Nanobody side chains against a DUF86 domain-containing protein

The target is a DUF86 domain-containing protein from unclassified Elusimicrobiota: MLDRERILAKSGELERYLKELDEVFPANIEEYKKIEKKRSCERILQLIIECLIDIAKLFVKNLRLGIPSGENDLLKKLSEAKVLSASSAAALQSMRGFRNILIHDYADVDDALVFKYVMENSGDFDKIRREFLEFLKNGK

The starting nanobody, numbered sequentially rather than by an antibody scheme, is: EVQLVESGGGLVQAGGSLRLSCVASGIDYDEFDGAWYRQPPGNERDWVATIFPKYIAYADSVKGRFTVSRDNAKNTLYLQMNSLEPEDTATYYCWDIQDDIWGQGTLVTVSS

Modelled complex:
């Protein structure tokens, strides 16, 4: 039932984006405010989050957890099916909102908000990836 | 279907206060993460305030005068506006960050 090949391919994509973020994301806000750093980081962050959501959708479809009524319902289904821990599902929910802040034309994104969010939450990107892979490995 | 309804706008004298509400229906999440924007007459929509997990932010023009808050039990986002100035005259819009949905707006007019 699980399309293991497609999920693993998406996880590899995600891993590459995570390495790119690690290479680009600066250690201090002054460097982050430079336009090239900001634009690069924003784009890489969007790609990471979209990739995580894509993997989540593959699990819901492949496990036949029903048609989600929205992205929040998507994450609830994964937590109930134990694909993600409750804390990881909540983190991914927060990441959905963060993505919308990054891409919305009407939002003047406060650089401090974005920088602080990444500093405090970037560990969750890889944690969610690992939880997806653990489910894939153990759920056969 | 998610819908947002703003209310609480009206006419107020400079120096006065107003409290705007944004009620969400059809949401299925525990915390209403949102933002307030405003559109002055004949101008583009400007950011006012954002409430997001572990973070609250304000535009410089409203910092210290406006406070964003939420009541998750009522699925409501609030904007408390104090020390209002004529420059605050605008239609105020609520944005649901998680569903990327806007309300229809509520008009605030601040007279001098």
């Amino acid at each position: 039932m699980l399309d293991r090949e497609r999920i693993l391919a998406k996880s590899g994509e995600l891993e590459r984006y995570l390495k790119e973020l690690d290479e680009v994301f600066p250690a201090n806000i002054e460097e982050y405010k430079k336009i090239e750093k900001k634009r690069s980081c924003e784009r890489i962050l969007q790609l990471i989050i979209e990739c995580l959501i894509d993997i989540a959708k593959l699990f819901v479809k492949n496990l036949r957890l029903g048609i989600p009524s929205g992205e929040n319902d998507l994450l609830k289904k994964l937590s109930e099916a134990k694909v993600l821990s409750a804390s990881s599902a909540a983190a991914l929910q927060s990441m959905r909102g963060f993505r919308n802040i990054l891409i919305h034309d009407y939002a003047d994104v406060d650089d401090a908000l974005v920088f602080k969010y990444v500093m405090e939450n970037s560990g969750d990107f890889d944690k969610i990836r690992r939880e997806f892979l653990e489910f894939l490995k153990n759920g056969k | 279907e998610v819908q947002l309804v703003e209310s609480g706008g009206g006419l107020v004298q400079a120096g006065g206060s107003l409290r705007l509400s944004c009620v969400a229906s059809g949401i299925d999440y525990d915390e209403f993460d949102g933002a307030w924007y405003r559109q002055p007459p004949g101008n583009e929509r400007d950011w006012v305030a954002t409430i997001f997990p572990k973070y609250i932010a304000y535009a410089d023009s409203v910092k210290g005068r406006f406070t964003v808050s939420r009541d998750n039990a009522k699925n409501t986002l609030y904007l408390q506006m104090n020390s209002l100035e004529p420059e605050d005259t605008a239609t105020y819009y609520c944005w649901d960050i998680q569903d990327d949905i806007w309300g229809q707006g509520t008009l605030v007019t601040v007279s001098s």

Every structure and effect described here is computed, not measured.

What does aspartate in place of the binder's Gln98, in CDR3, do to complex formation? It is predicted to disfavour it, so the starting design remains the running best. Glutamine hydrogen-bonds to and rests against target Gln93. Aspartate keeps a backbone hydrogen bond to target Arg96 and adds one to Asn100, but loses Gln93, perhaps because it is too short. Binder Tyr29 also leaves target Asn72.

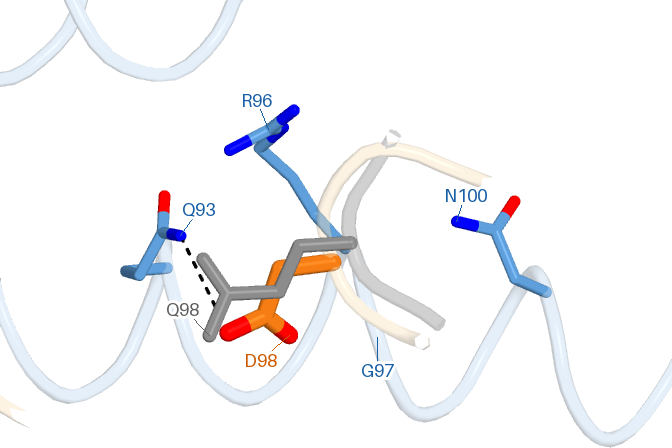
Aspartate (orange) in place of binder Gln98 (gray), with target Gln93, Arg96, Gly97 and Asn100 in blue. In every panel, a dashed line is a polar contact in that particular model; the discussion ignores those that don't recur across predictions.

Does glutamine in place of the binder's Glu31, in CDR1, improve binding? No, the prediction is roughly neutral, and the replacement is not kept. Neither side chain makes lasting contact with the target, which may be why removing the charge matters little.

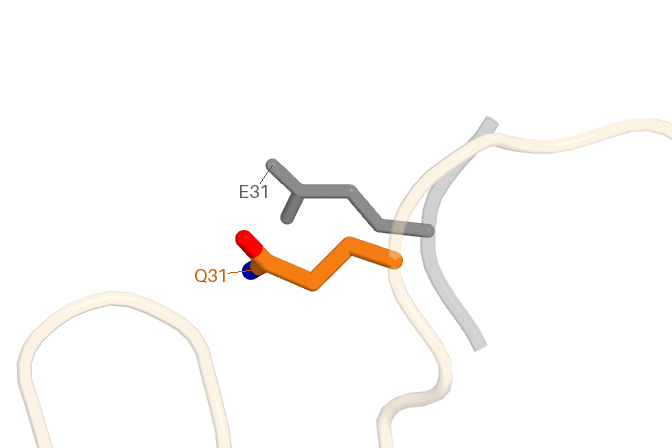
Glutamine in place of binder Glu31, with no target residue near enough to show.

How is affinity affected by arginine in place of the binder's Tyr29, in CDR1, with leucine in place of Asp100, in CDR3? Predicted affinity decreases, and both are dropped. Arginine only grazes target Asn72 and Gln93. Leucine lies against target Asn100 but cannot make aspartate's hydrogen bond to His104. Binder Trp95 also loses its packing against target Asn100 and Ile101. These losses apparently outweigh new hydrogen bonds from binder Gln98 and a salt bridge between binder Asp28 and target Lys76.

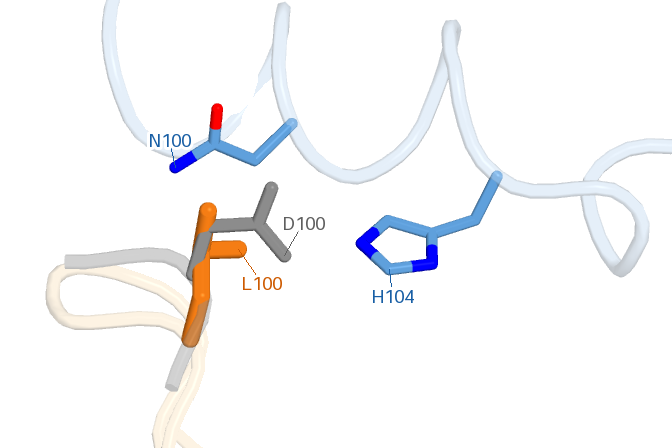
Leucine in place of binder Asp100, beside target Asn100 and His104.

What happens to complex formation with leucine in place of the binder's Tyr55, in CDR2, and tyrosine in place of Gln98? It is predicted to be disfavoured, and the running best stands. Tyr55 ordinarily lies against target Leu113 and Lys116, while Gln98 bonds to target Gln93. The mutant cannot be placed reliably, so its contacts are unknown. Losing a ring at one site or adding bulk at the other could be responsible.

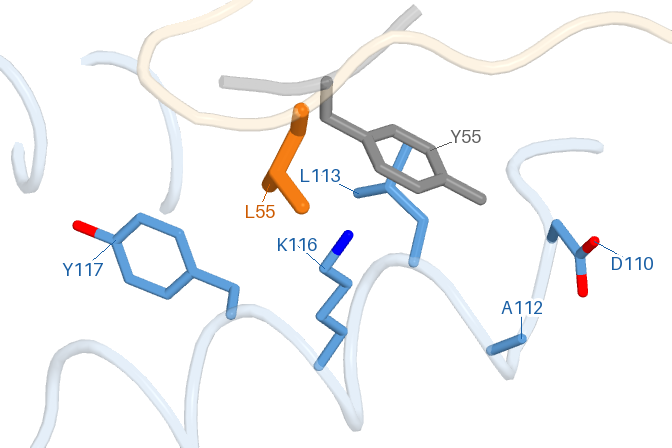
Leucine in place of binder Tyr55, near target Leu113, Lys116 and Tyr117.

Does binding improve with glycine in place of the binder's Tyr29 and lysine in place of Tyr55? No, it is predicted to be far worse, and neither is kept. The rings that meet target Asn72, Leu113 and Lys116 are gone, and no dependable arrangement emerges. Lysine might be repelled by target Lys116, but its effect cannot be separated from glycine's.

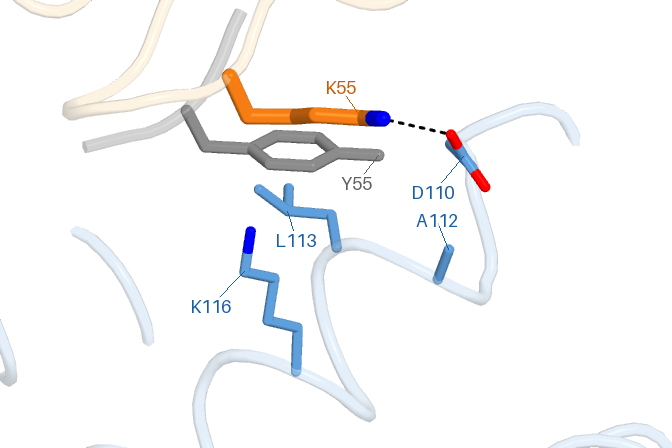
Lysine in place of binder Tyr55, near target Asp110, Leu113 and Lys116.

What effect does serine in place of the binder's Tyr29 have on affinity? No discernible change is predicted, so tyrosine stays. Serine merely brushes target Asn72, where the ring had rested. That packing therefore seems dispensable, which points suspicion toward position 55 in the previous mutant, although glycine could also loosen the loop.

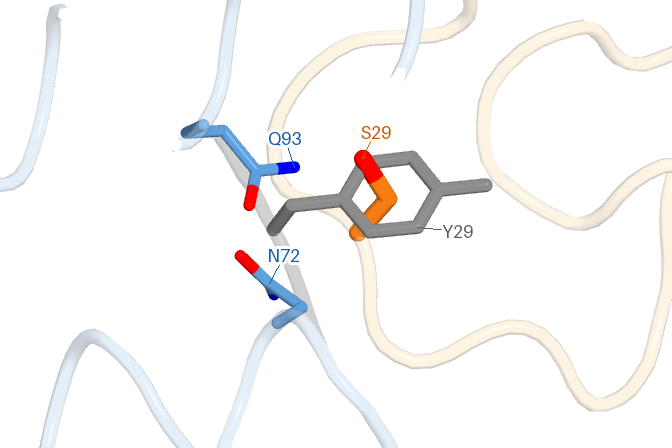
Serine in place of binder Tyr29, beside target Asn72 and Gln93.

How does complex formation respond to tyrosine in place of the binder's Phe52 and arginine in place of Tyr55, both in CDR2? It is predicted to be strongly disfavoured, and both are discarded. Phe52 nestles against target Ser94, Gly97, Phe98, Ile101 and Tyr117, a largely nonpolar helical surface. A hydroxyl may be costly to bury there, and arginine may sit poorly beside target Lys116, but the mutant's position is too uncertain to confirm either idea.

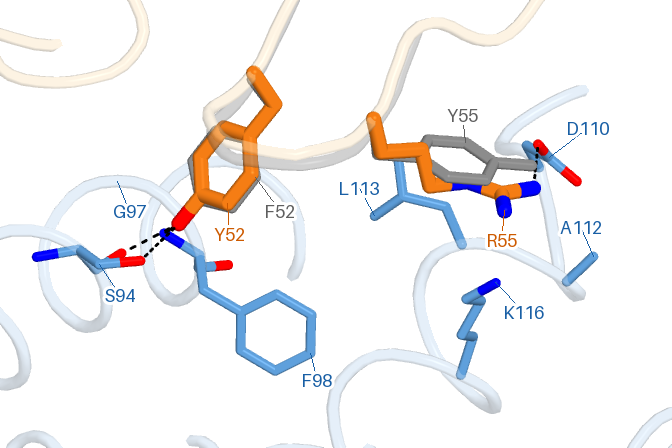
Tyrosine and arginine in place of binder Phe52 and Tyr55, near target Gly97, Phe98, Leu113 and Lys116.

Is binding improved by glutamate in place of the binder's Asp28, in CDR1, with tyrosine in place of Phe52? No, predicted binding worsens, leaving the running best unchanged. Asp28 is near the like-charged target Asp73, and glutamate preserves that charge. There is no trustworthy complex to inspect. Both mutants containing Tyr52 fare poorly, hinting that the hydroxyl is unwelcome, though neither isolates it.

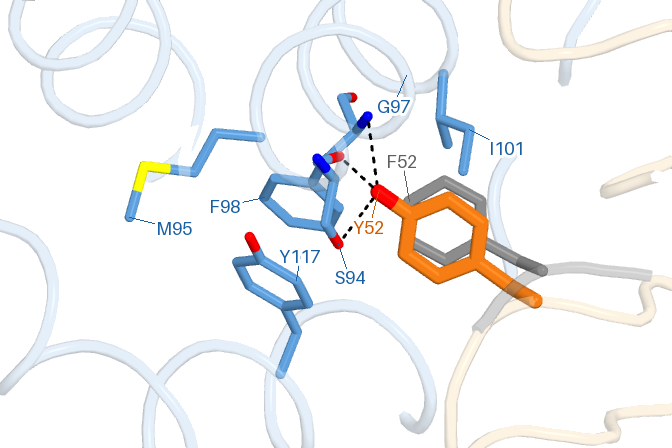
Tyrosine in place of binder Phe52, among target Ser94, Gly97, Phe98, Ile101 and Tyr117.

How does affinity change with glutamate in place of the binder's Asp28 and glutamine in place of Trp95, in CDR3? It is predicted to fall sharply, and the pair is set aside. Tryptophan spans target Asn100, Ile101 and His104. A smaller, polar glutamine probably cannot cover that stretch of helix, though the new contacts are unresolved and Glu28 may contribute.

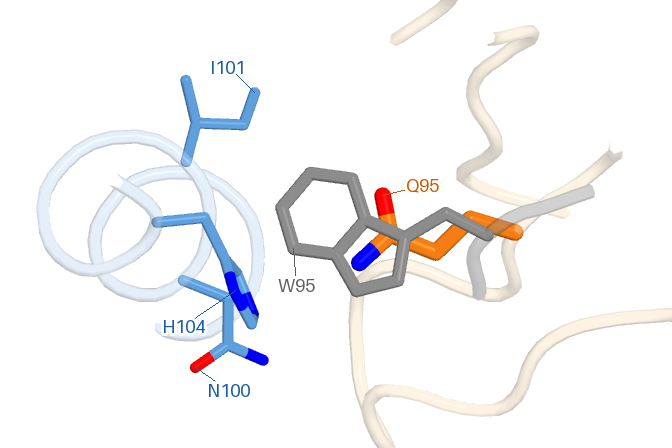
Glutamine in place of binder Trp95, beside target Asn100, Ile101 and His104.

What do tyrosine in place of the binder's Lys54, in CDR2, and glutamine in place of Ile97, in CDR3, mean for complex formation? It is predicted to be much less favourable, so neither carries forward. Lys54 only skims target Lys116, whereas Ile97 fits against target Gly97 and Ile101 and bonds through its backbone to Asn100. A polar amide may suit that patch badly, but without a credible placement either replacement could be to blame.

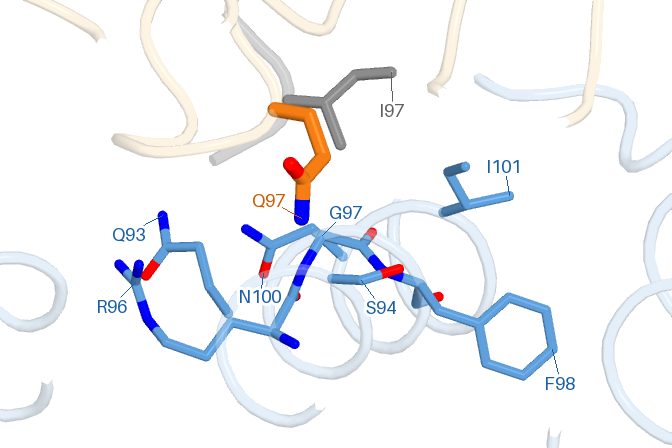
Glutamine in place of binder Ile97, overlaid on the earlier design's pose near target Gly97, Asn100 and Ile101.

Does binding benefit from phenylalanine in place of the binder's Tyr29 and arginine in place of Asp99, in CDR3? No, it is predicted to weaken, and the running best holds. Phenylalanine retains the ring that meets target Asn72. Asp99 has only marginal contact with target Arg96, yet reversing its charge could introduce repulsion. The mutant's geometry is too doubtful to tell.

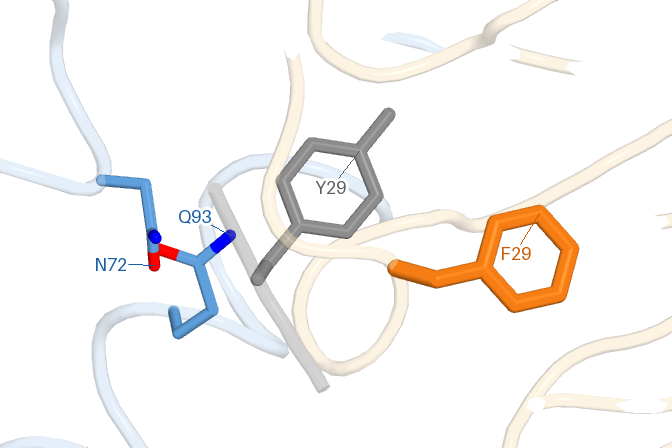
Phenylalanine in place of binder Tyr29, overlaid on the earlier design's pose beside target Asn72 and Gln93.

What becomes of affinity with aspartate in place of the binder's Tyr29 and glycine in place of Lys54? Predicted affinity drops steeply, and the mutant is rejected. It settles into no reliable orientation, and the modest original contacts, with target Asn72 and Lys116 respectively, do not explain so large a loss. Glycine may make CDR2 too flexible.

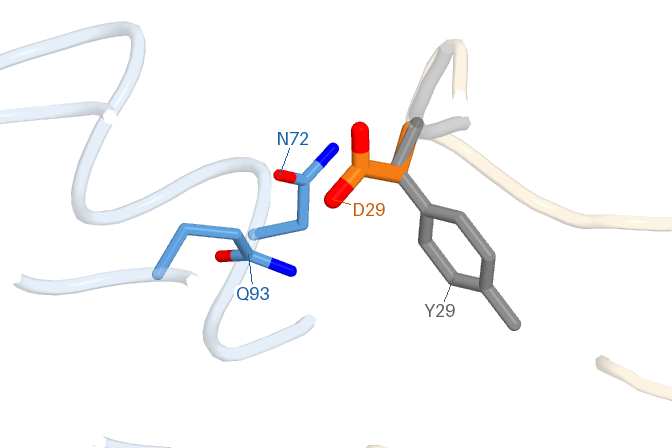
Aspartate in place of binder Tyr29, overlaid on the earlier design's pose beside target Asn72 and Gln93.

How does complex formation fare with aspartate in place of the binder's Tyr29 and aspartate in place of Pro53, in CDR2? It is predicted to be favoured, and this mutant becomes the running best. Where tyrosine simply leaned on target Asn72, Asp29 hydrogen-bonds to both Asn72 and Gln93, whose amides are good partners for a carboxylate. Asp53, like proline, scarcely reaches target Ser94.

Elsewhere, binder Asp28 and Lys54 gain salt bridges to target Lys76 and Glu120 respectively, and binder Gln98 bonds to the backbone of target Gly97. Neither replacement can take sole credit. Since Asp29 also appears in the previous mutant, the contrast seems to arise from losing Lys54, gaining Asp53, or both.

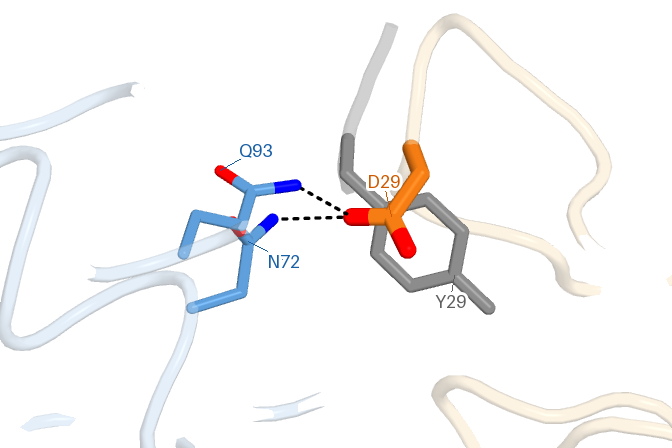
Aspartate in place of binder Tyr29, beside target Asn72 and Gln93.

Does methionine in place of Gln98 improve binding for this new running best? No, binding is predicted to be worse, so glutamine stays. Methionine lies along target Gln93, Arg96 and Gly97, with a backbone hydrogen bond to Arg96, but lacks glutamine's bond to Gly97. Binder Asp28 also loses a hydrogen bond to target Asn72. The added packing apparently does not repay the polar contacts lost.

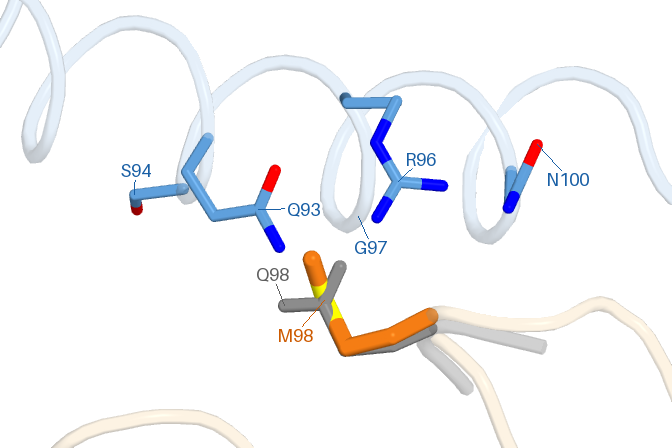
Methionine in place of binder Gln98, near target Gln93, Arg96 and Gly97.

How does glutamate in place of the binder's Asp53 affect affinity? Predicted affinity increases, and the replacement joins Asp29 in the running best. Glutamate hydrogen-bonds to target Ser94, which aspartate hardly reached. The charge is unchanged, so the extra methylene's reach is the likely reason. The gain comes even though binder Gln98 loses its bond to target Gly97, suggesting that this particular bond is not essential.

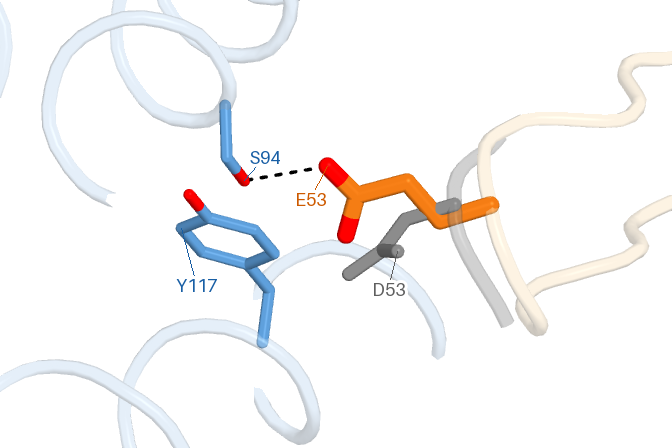
Glutamate in place of binder Asp53, beside target Ser94 and Tyr117.

The best design overall has aspartate in place of Tyr29 and glutamate in place of Pro53. Its interface is modelled with confidence, and it is predicted to bind far better than the start. Its sequence is: EVQLVESGGGLVQAGGSLRLSCVASGIDDDEFDGAWYRQPPGNERDWVATIFEKYIAYADSVKGRFTVSRDNAKNTLYLQMNSLEPEDTATYYCWDIQDDIWGQGTLVTVSS

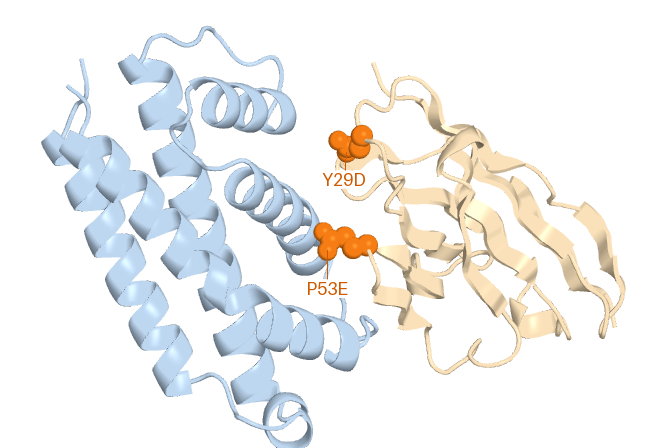
The whole final complex, with the target pale blue, the binder pale orange, and binder Asp29 and Glu53 as orange spheres.

Against this target, the predictions favour a nonpolar centre in which binder Phe52, Trp95 and Ile97 cover the helix around target Gly97 and Ile101. Beside it they favour Tyr55, whose ring meets target Leu113 and Lys116 and which, in the final design, hydrogen-bonds to Glu120 and Asn121. These four binder positions change only in double mutants, so their individual importance is inferred.

Around that centre, the predictions favour polar side chains that reach their partners: binder Asp28 at target Asn72, Asp29 at Asn72 and Gln93, Glu53 at Ser94, Lys54 at Glu120, and Asp100 at His104. At binder position 98 they prefer glutamine to aspartate or methionine. With the same caution about paired replacements, they argue against added polarity at binder positions 52, 95 and 97, leucine or a positive charge at 55, arginine at 99, and giving up the lysine at 54.